Q: The target is a SnoaL-like domain-containing protein.

Target sequence: MHPFRKAVESDDMDAVAALLADDVVFTSPVAFQPYAGKPITAAILRAVARVFEDFTYVREIANPDGRDHALVFTATVAGKKLQGCDFLHFDEHGRIDEFTVMVRPLSAAMALSEAMGAQFDRIAKEAAGE

Starting minibinder: SNLSPKEQIERLIRELDELFEKYGSPESKKYFKMFQELKEEFKKAKTDKEYDKIKKALIVLKAFFVELINQ

A model of the two together, with the target as the first chain:
Amino acid sequence: MHPFRKAVESDDMDAVAALLADDVVFTSPVAFQPYAGKPITAAILRAVARVFEDFTYVREIANPDGRDHALVFTATVAGKKLQGCDFLHFDEHGRIDEFTVMVRPLSAAMALSEAMGAQFDRIAKEAAGE
Amino acid sequence: SNLSPKEQIERLIRELDELFEKYGSPESKKYFKMFQELKEEFKKAKTDKEYDKIKKALIVLKAFFVELINQ
Repeated sequence: MHPFRKAVESDDMDAVAALLADDVVFTSPVAFQPYAGKPITAAILRAVARVFEDFTYVREIANPDGRDHALVFTATVAGKKLQGCDFLHFDEHGRIDEFTVMVRPLSAAMALSEAMGAQFDRIAKEAAGE
Repeated sequence: SNLSPKEQIERLIRELDELFEKYGSPESKKYFKMFQELKEEFKKAKTDKEYDKIKKALIVLKAFFVELINQ
């Protein structure tokens, strides 16, 4: 089992943050503009962990060199079931430098966007180092 | 980017001023409140560490407000 999957499934968000490259680029399923940098990405991932219920990875796909991973998951947000995929690229040091998330269906993505909006104050403070 | 932290903040503030003028609403009140607070912090800021903190908060604020606009 990949260390990232183990950390997420253990709800160990400090371990997840430790796997991020300092220059990671995170692309959210519900916002067009990517987020640049480890502090904001870690804060967003902590918020996602608080928002998702019954989170489970159900499929893992990796290329032969292990630099690219796709992790298919299911979860519930605000009573709406969703399916998504974490697309990860690992740099030469084994840290995540590209992190893209896609989810379906539209109604669940909208619920996720609203739930993440409710996390705004905490995300902003955690990203700024508070 | 080639902009200094201070210049990056100035650009973010101009962008957010325009967005709030065009799209401000009761639903965006919490974002506007934080925006006003960050502008006041920017006026008092003197160090790169202070600028970096303000910049990171403005980036989060812009991302959330833009997402609200697009709903």

A: All structures and binding effects here are predictions rather than measurements, and they may be mistaken.

Q: Would the binder mutation K56N be expected to disrupt binding?

A: No, it greatly enhances predicted binding. On binder helix 3, lysine rests against target P39, whereas asparagine meets target I40 and A127 and hydrogen-bonds to the A127 backbone. Binder I59 and V60 gain contacts with target I40 and I123 respectively, although binder K53 loses its salt bridge to target E130. The short amide probably lets the helix settle closer. This variant becomes the current lead.

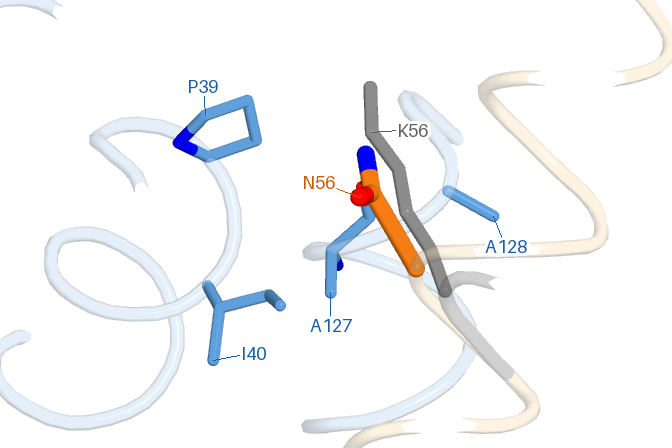
K56N beside target P39, I40, A127 and A128, with the old side chain gray, the new one orange and target residues blue. In every panel, a dashed line is a polar contact in that particular model; the text counts only contacts that most of the models share.

Q: Would swapping the current lead for its K30L+V60S+L61M variant improve our hit?

A: No, a setback is predicted, and the binder sits differently. On helix 2, position 30 trades a hydrogen bond to the target G117 backbone for a hydrophobic patch including target Y35, I40 and F120. Binder V60 nestles among target I40, F120, I123 and A124, but serine only grazes target A36 and G37. Binder position 61 loses target F120. Making a buried valine polar is a plausible cost, though no mutation is isolated.

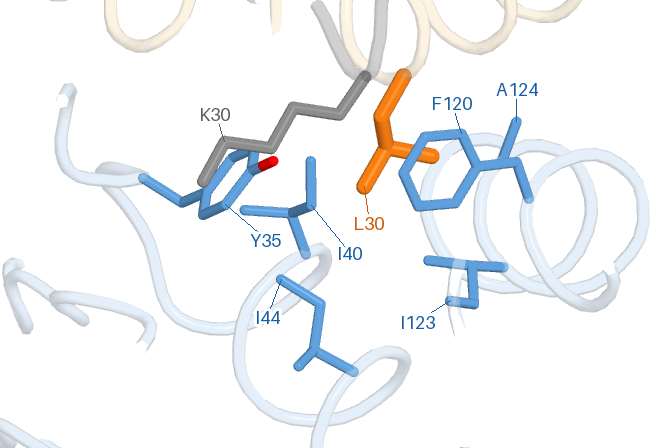
K30L with target Y35, I40, I44 and F120, the old binder overlaid on the new pose.

Q: Would one expect the K53N variant to bind less well than the current lead?

A: No, better binding is expected. Both side chains on helix 3 touch target A128, but asparagine adds a hydrogen bond to its backbone. A short amide seems well suited to the exposed backbone at the end of this target helix. K53N joins K56N in the current lead.

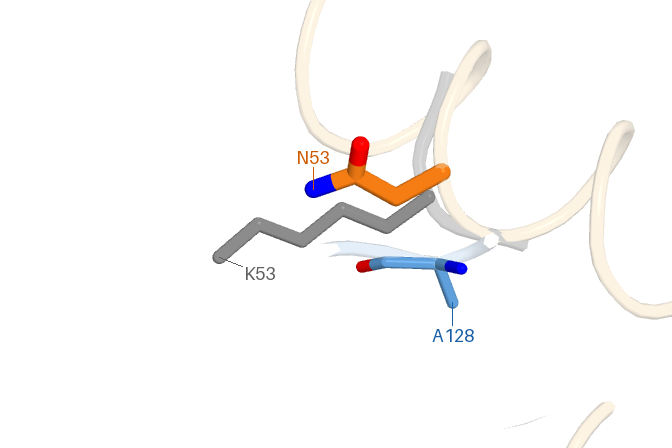
K53N next to target A128.

Q: Does the A57F variant bind more tightly in the predictions?

A: No, it is predicted to bind less tightly. Alanine on helix 3 only brushes target A124 and A128, while phenylalanine presses against both and target K125. Meanwhile, binder K30 and M34 lose target F120, and K30 also loses its hydrogen bond to target G117. The ring may wedge helix 2 away from the target. Alanine stays.

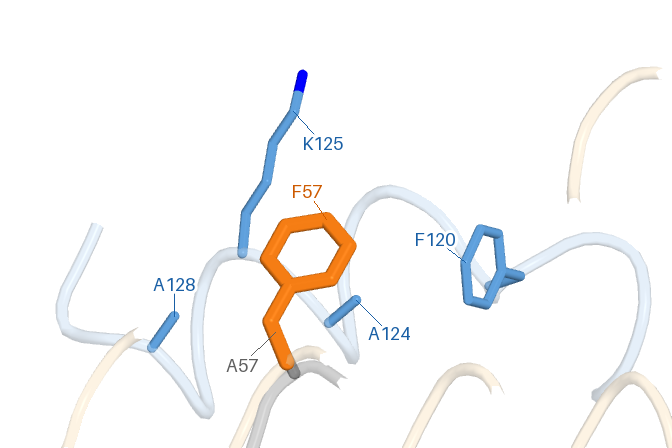
A57F with target F120, A124, K125 and A128.

Q: With respect to the target, is the N56K variant modelled as binding more tightly than the current lead?

A: No, modelled binding is far weaker. Asparagine lies against target I40 and A127, and with lysine restored the binder cannot be placed reliably, so there are no new contacts to interpret. The direction agrees with the first step, and binder N56 is kept.

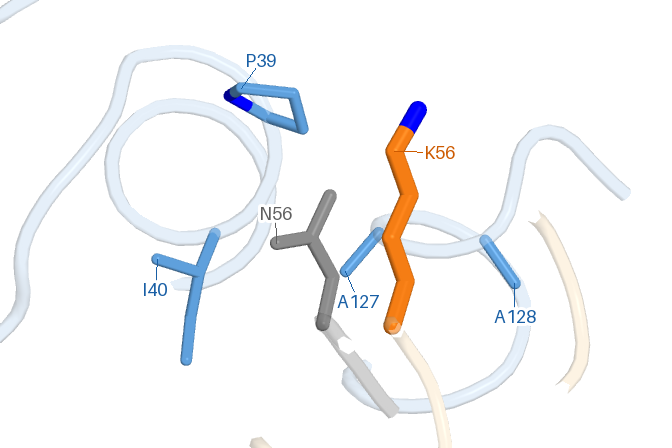
N56K near target P39, I40, A127 and A128.

Q: After the M34W mutation, does predicted binding go down?

A: Yes, predicted binding goes down sharply. Methionine on helix 2 fits against target F120, D121 and A124, while the tryptophan variant has no dependable bound arrangement. A large, rigid ring may not fit where a flexible chain does. The current lead keeps methionine.

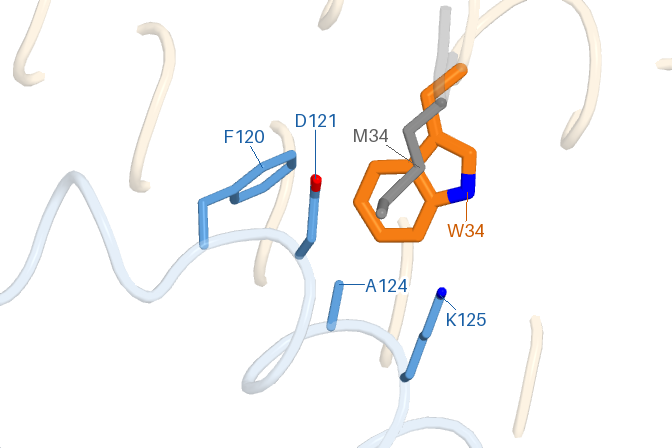
M34W with target F120, D121, A124 and K125.

Q: Would N53K+N56R+L61A be expected to disrupt binding?

A: No, predicted binding looks undisturbed. Binder position 53 still touches target A128 but loses its hydrogen bond. Arginine at 56 keeps target I40 and A127, adds target P39 and A128, and hydrogen-bonds to the backbones of A127 and A128. Alanine at 61 still meets target F120. The arginine's bonds may offset the loss at 53, but the effects cannot be separated. The current lead is unchanged.

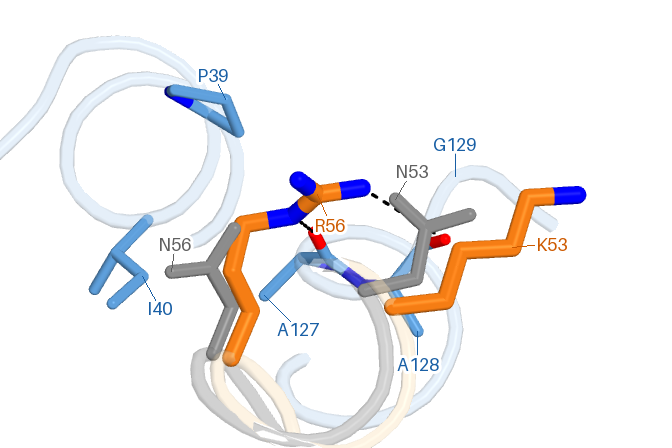
N56R and N53K with target P39, I40, A127, A128 and G129.

Q: Would replacing the current lead with the L61T variant improve our hit?

A: Yes, an improvement is predicted. Leucine and threonine both reach target F120 from helix 3, and the only other difference is that binder M34 leaves target D121. These contacts do not explain the gain. The current lead now carries K53N+K56N+L61T.

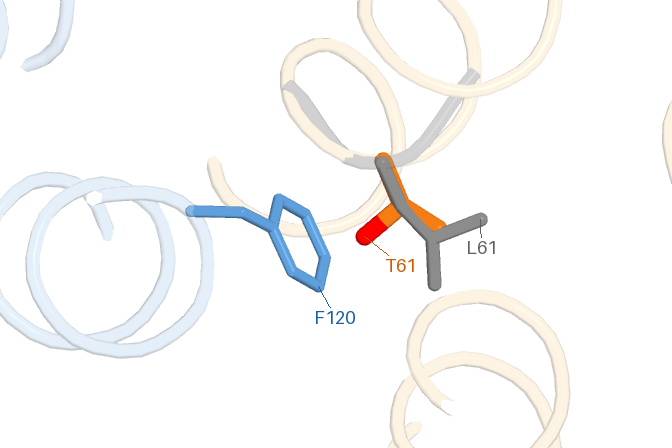
L61T beside target F120.

Q: Would the A57M variant be expected to bind less well?

A: Yes, much weaker binding is predicted. Methionine leans on target A124 and A128, which alanine only skims, and binder M34 loses target K125. Together with A57F, this suggests there is little room at binder position 57, even for a flexible side chain. The mutation is dropped.

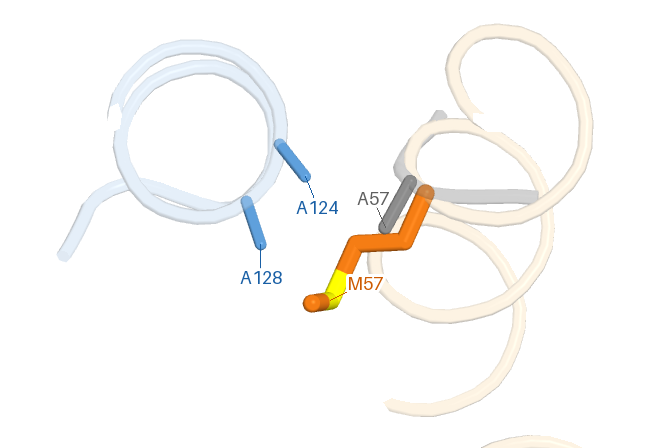
A57M with target A124 and A128.

Q: Is the R11K variant computed to bind more tightly than the current lead?

A: No, it is computed to bind about as tightly. This position is on binder helix 1, where neither residue makes lasting contact with the target, and the swap preserves the positive charge. Arginine stays.

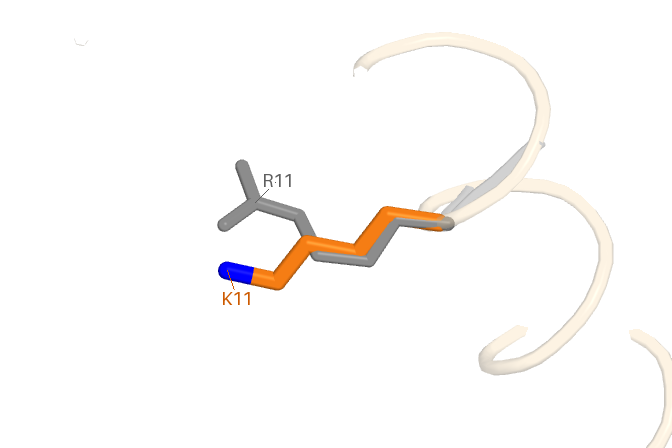
R11K, with no target residue close enough to be drawn.

Q: Against this target, is tighter binding predicted for the E67A variant?

A: No, predicted binding is essentially unchanged. Glutamate near the end of helix 3 touches target A31 and hydrogen-bonds to the target F32 backbone, and alanine does neither. That bond to a loop may barely repay the cost of taking a charged group out of water. The current lead retains E67.

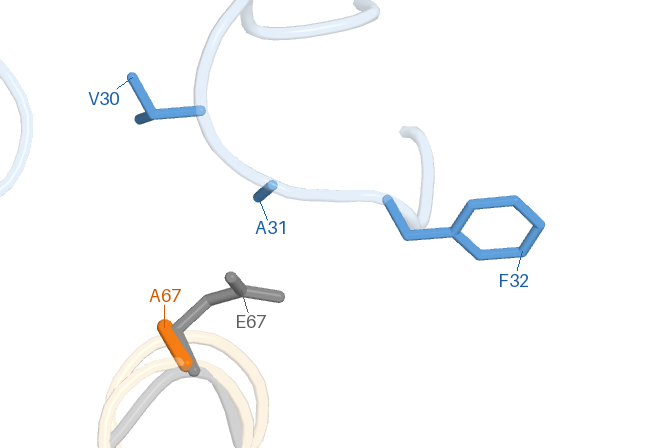
E67A with target V30, A31 and F32.

Q: After M34A+F35Y+T61L, is binding expected to go down?

A: Yes, it is expected to go down. Binder M34 spans target F120, A124 and K125, but alanine reaches only F120, and binder K30 loses its contact with that ring. Binder position 35 has no consistent target contact with either residue, while position 61 touches target F120 with both. Shortening the methionine and undoing the favorable L61T could each contribute. None of these mutations is kept.

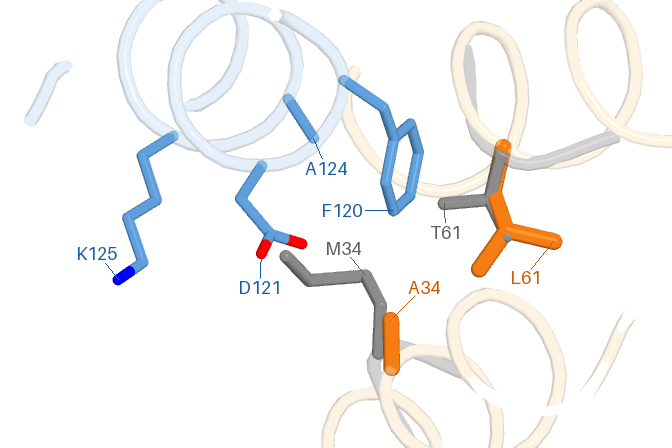
M34A and T61L with target F120, D121, A124 and K125.

Q: Would N56G+A57Q+I59V disrupt modelled binding?

A: Yes, modelled binding is severely disrupted. In the current lead, N56 touches target I40 and bonds to target A127, A57 sits close to target A124 and A128, and I59 meets target I40. The variant has no trustworthy placement. Removing the amide at 56 and enlarging 57 are plausible causes given earlier steps, but this step isolates neither. The current lead stands.

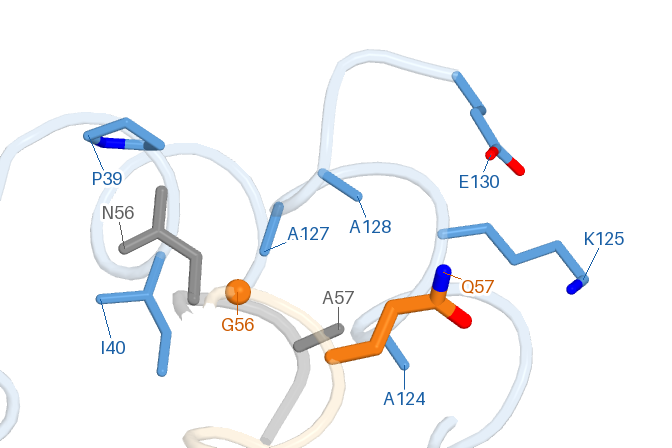
A57Q and N56G with target I40, A124, A127 and A128.

Q: Would switching to the N53R variant improve our hit?

A: No, the prediction is a setback. Arginine still touches target A128 but lacks asparagine's hydrogen bond to its backbone, and binder M34 loses target K125. Lysine lacks the same bond here, which suggests that long basic side chains are poorly placed to make it. Binder N53 stays.

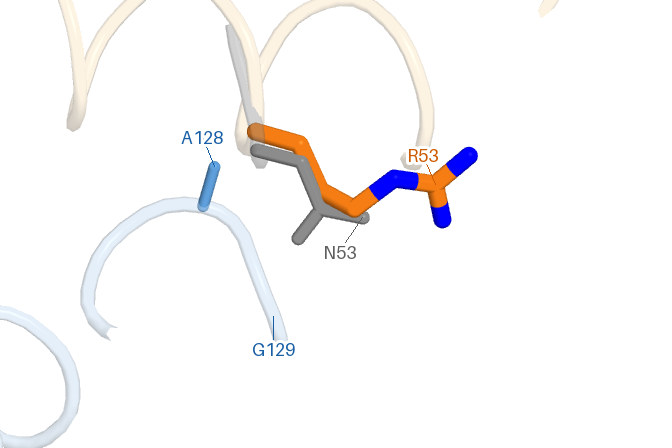
N53R beside target A128 and G129.

Q: Would the N56Q variant be expected to bind less well than the current lead?

A: Yes, far weaker binding is predicted. Glutamine still touches target A127 but loses the backbone hydrogen bond and shifts from target I40 to P39, the residue that the starting lysine touches. The amide is the same, so the extra methylene probably carries it out of position. The current lead keeps asparagine.

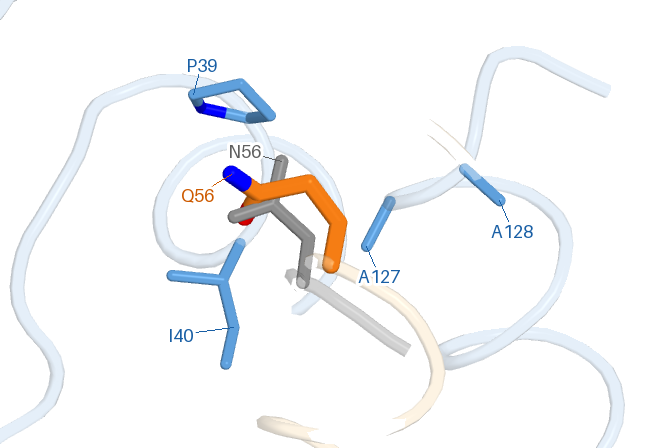
N56Q with target P39, I40, A127 and A128.

Q: Is the K30M+N56D+E67D variant predicted to bind more tightly than the current lead?

A: No, it is predicted to bind less tightly. Methionine at 30 keeps target F120 but loses the bond to target G117. Aspartate at 56 keeps target I40 and A127 but loses its bond too, as expected of a carboxylate, which cannot donate to a backbone carbonyl. Aspartate at 67 preserves glutamate's contacts. Binder M34 and N70 gain target D121 and F32 respectively, apparently too little to compensate. The set is not carried forward.

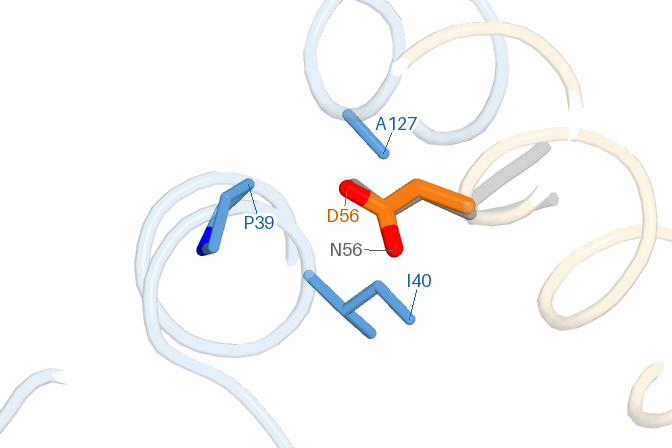
N56D with target P39, I40 and A127.

Q: With respect to the target, is the F64L variant computed to bind more tightly?

A: No, computed binding is far weaker. Phenylalanine on helix 3 sits among target M116, G117, F120 and I123, and with leucine no convincing complex emerges. Hydrophobicity alone seems insufficient, and this site probably needs the broad aromatic ring. Binder F64 is retained.

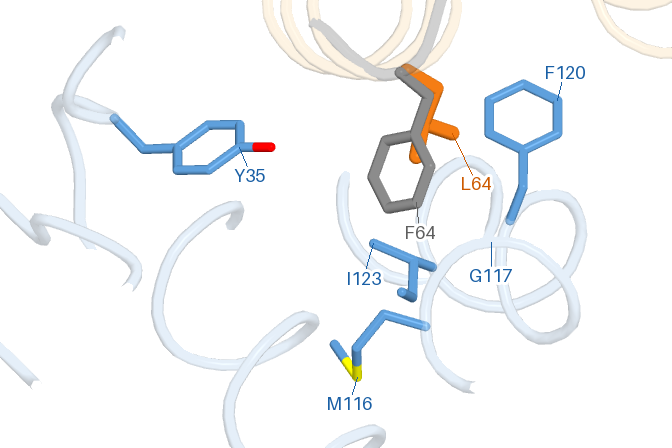
F64L with target Y35, M116, G117, F120 and I123, the variant overlaid on the earlier design's pose.

Q: After K30W+N53L+A63L, does predicted binding fall?

A: Yes, predicted binding falls steeply, and the binder's position becomes uncertain. In the current lead, K30 and N53 bond to the backbones of target G117 and A128, and A63 on helix 3 lies against target Y35. Leucine's side chain cannot make the bond at 53, and added bulk at 30 or 63 may crowd the interface, but their shares are unknown. The current lead stays as it is.

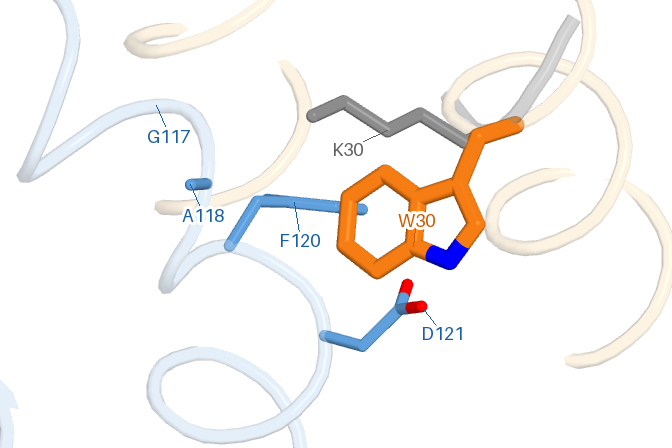
K30W with target G117, A118, F120 and D121, the variant overlaid on the earlier design's pose.

Q: Would I9A+E41K+I59V be expected to disrupt binding?

A: No, it enhances predicted binding. On helix 2, glutamate at 41 has no stable target contact, whereas lysine forms a salt bridge with target E130. Valine at 59 touches target I40 as isoleucine does, and position 9 on helix 1 stays out of the interface. The new charge pair is the most visible explanation, though it is not tested alone. All three mutations enter the current lead.

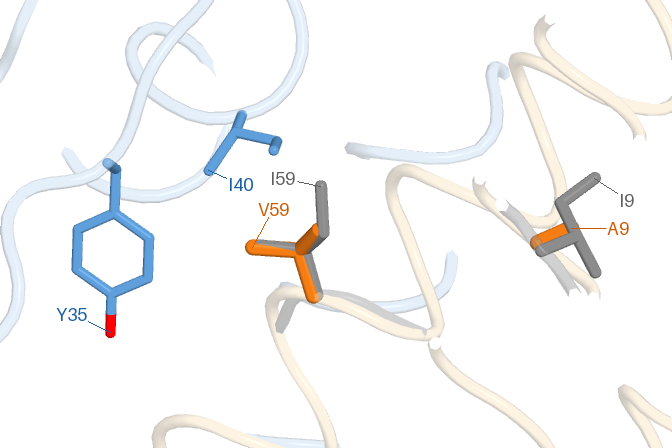
I59V and I9A, with target Y35 and I40.

Q: Which design ranks best overall?

A: The one carrying I9A+E41K+K53N+K56N+I59V+L61T. It is predicted to bind far better than the start, with a confidently modelled interface.

Its sequence: SNLSPKEQAERLIRELDELFEKYGSPESKKYFKMFQELKEKFKKAKTDKEYDNIKNALVVTKAFFVELINQ

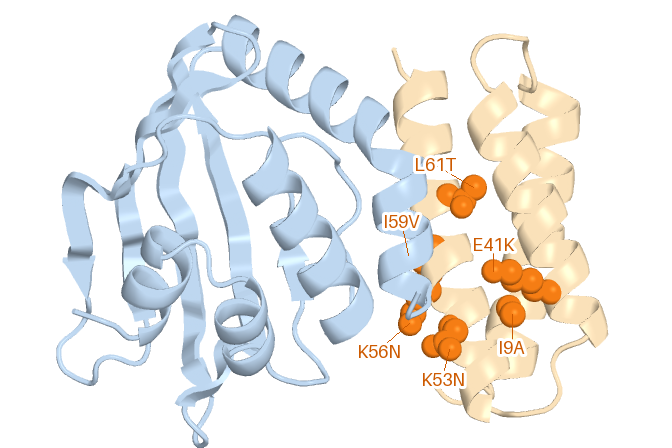
The whole final complex, with the target pale blue, the binder pale orange and side chains that differ from the start as orange spheres.

Q: What does this target want from a binder?

A: The predictions favor a closely fitted hydrophobic face over target I40, F120, I123 and A124. On the binder, that means an aromatic ring at 64, a flexible methionine at 34 and probably valine at 60, supported by Y31 and V59. Threonine is preferred to leucine at 61.

Around that face, they favor hydrogen bonds to the target backbone. Asparagines at binder positions 53 and 56 reach target A128 and A127, and binder K30 reaches target G117. Arginine at 56 is tolerated in one combination where it also bonds to the backbone. Lysine at 41, facing target E130, may help, while the bond from binder E67 appears dispensable.

They disfavor lysine or glutamine at binder position 56, long basic residues at 53, tryptophan at 34 and leucine at 64. Position 57 is best kept small, since both phenylalanine and methionine touch the target more yet weaken predicted binding.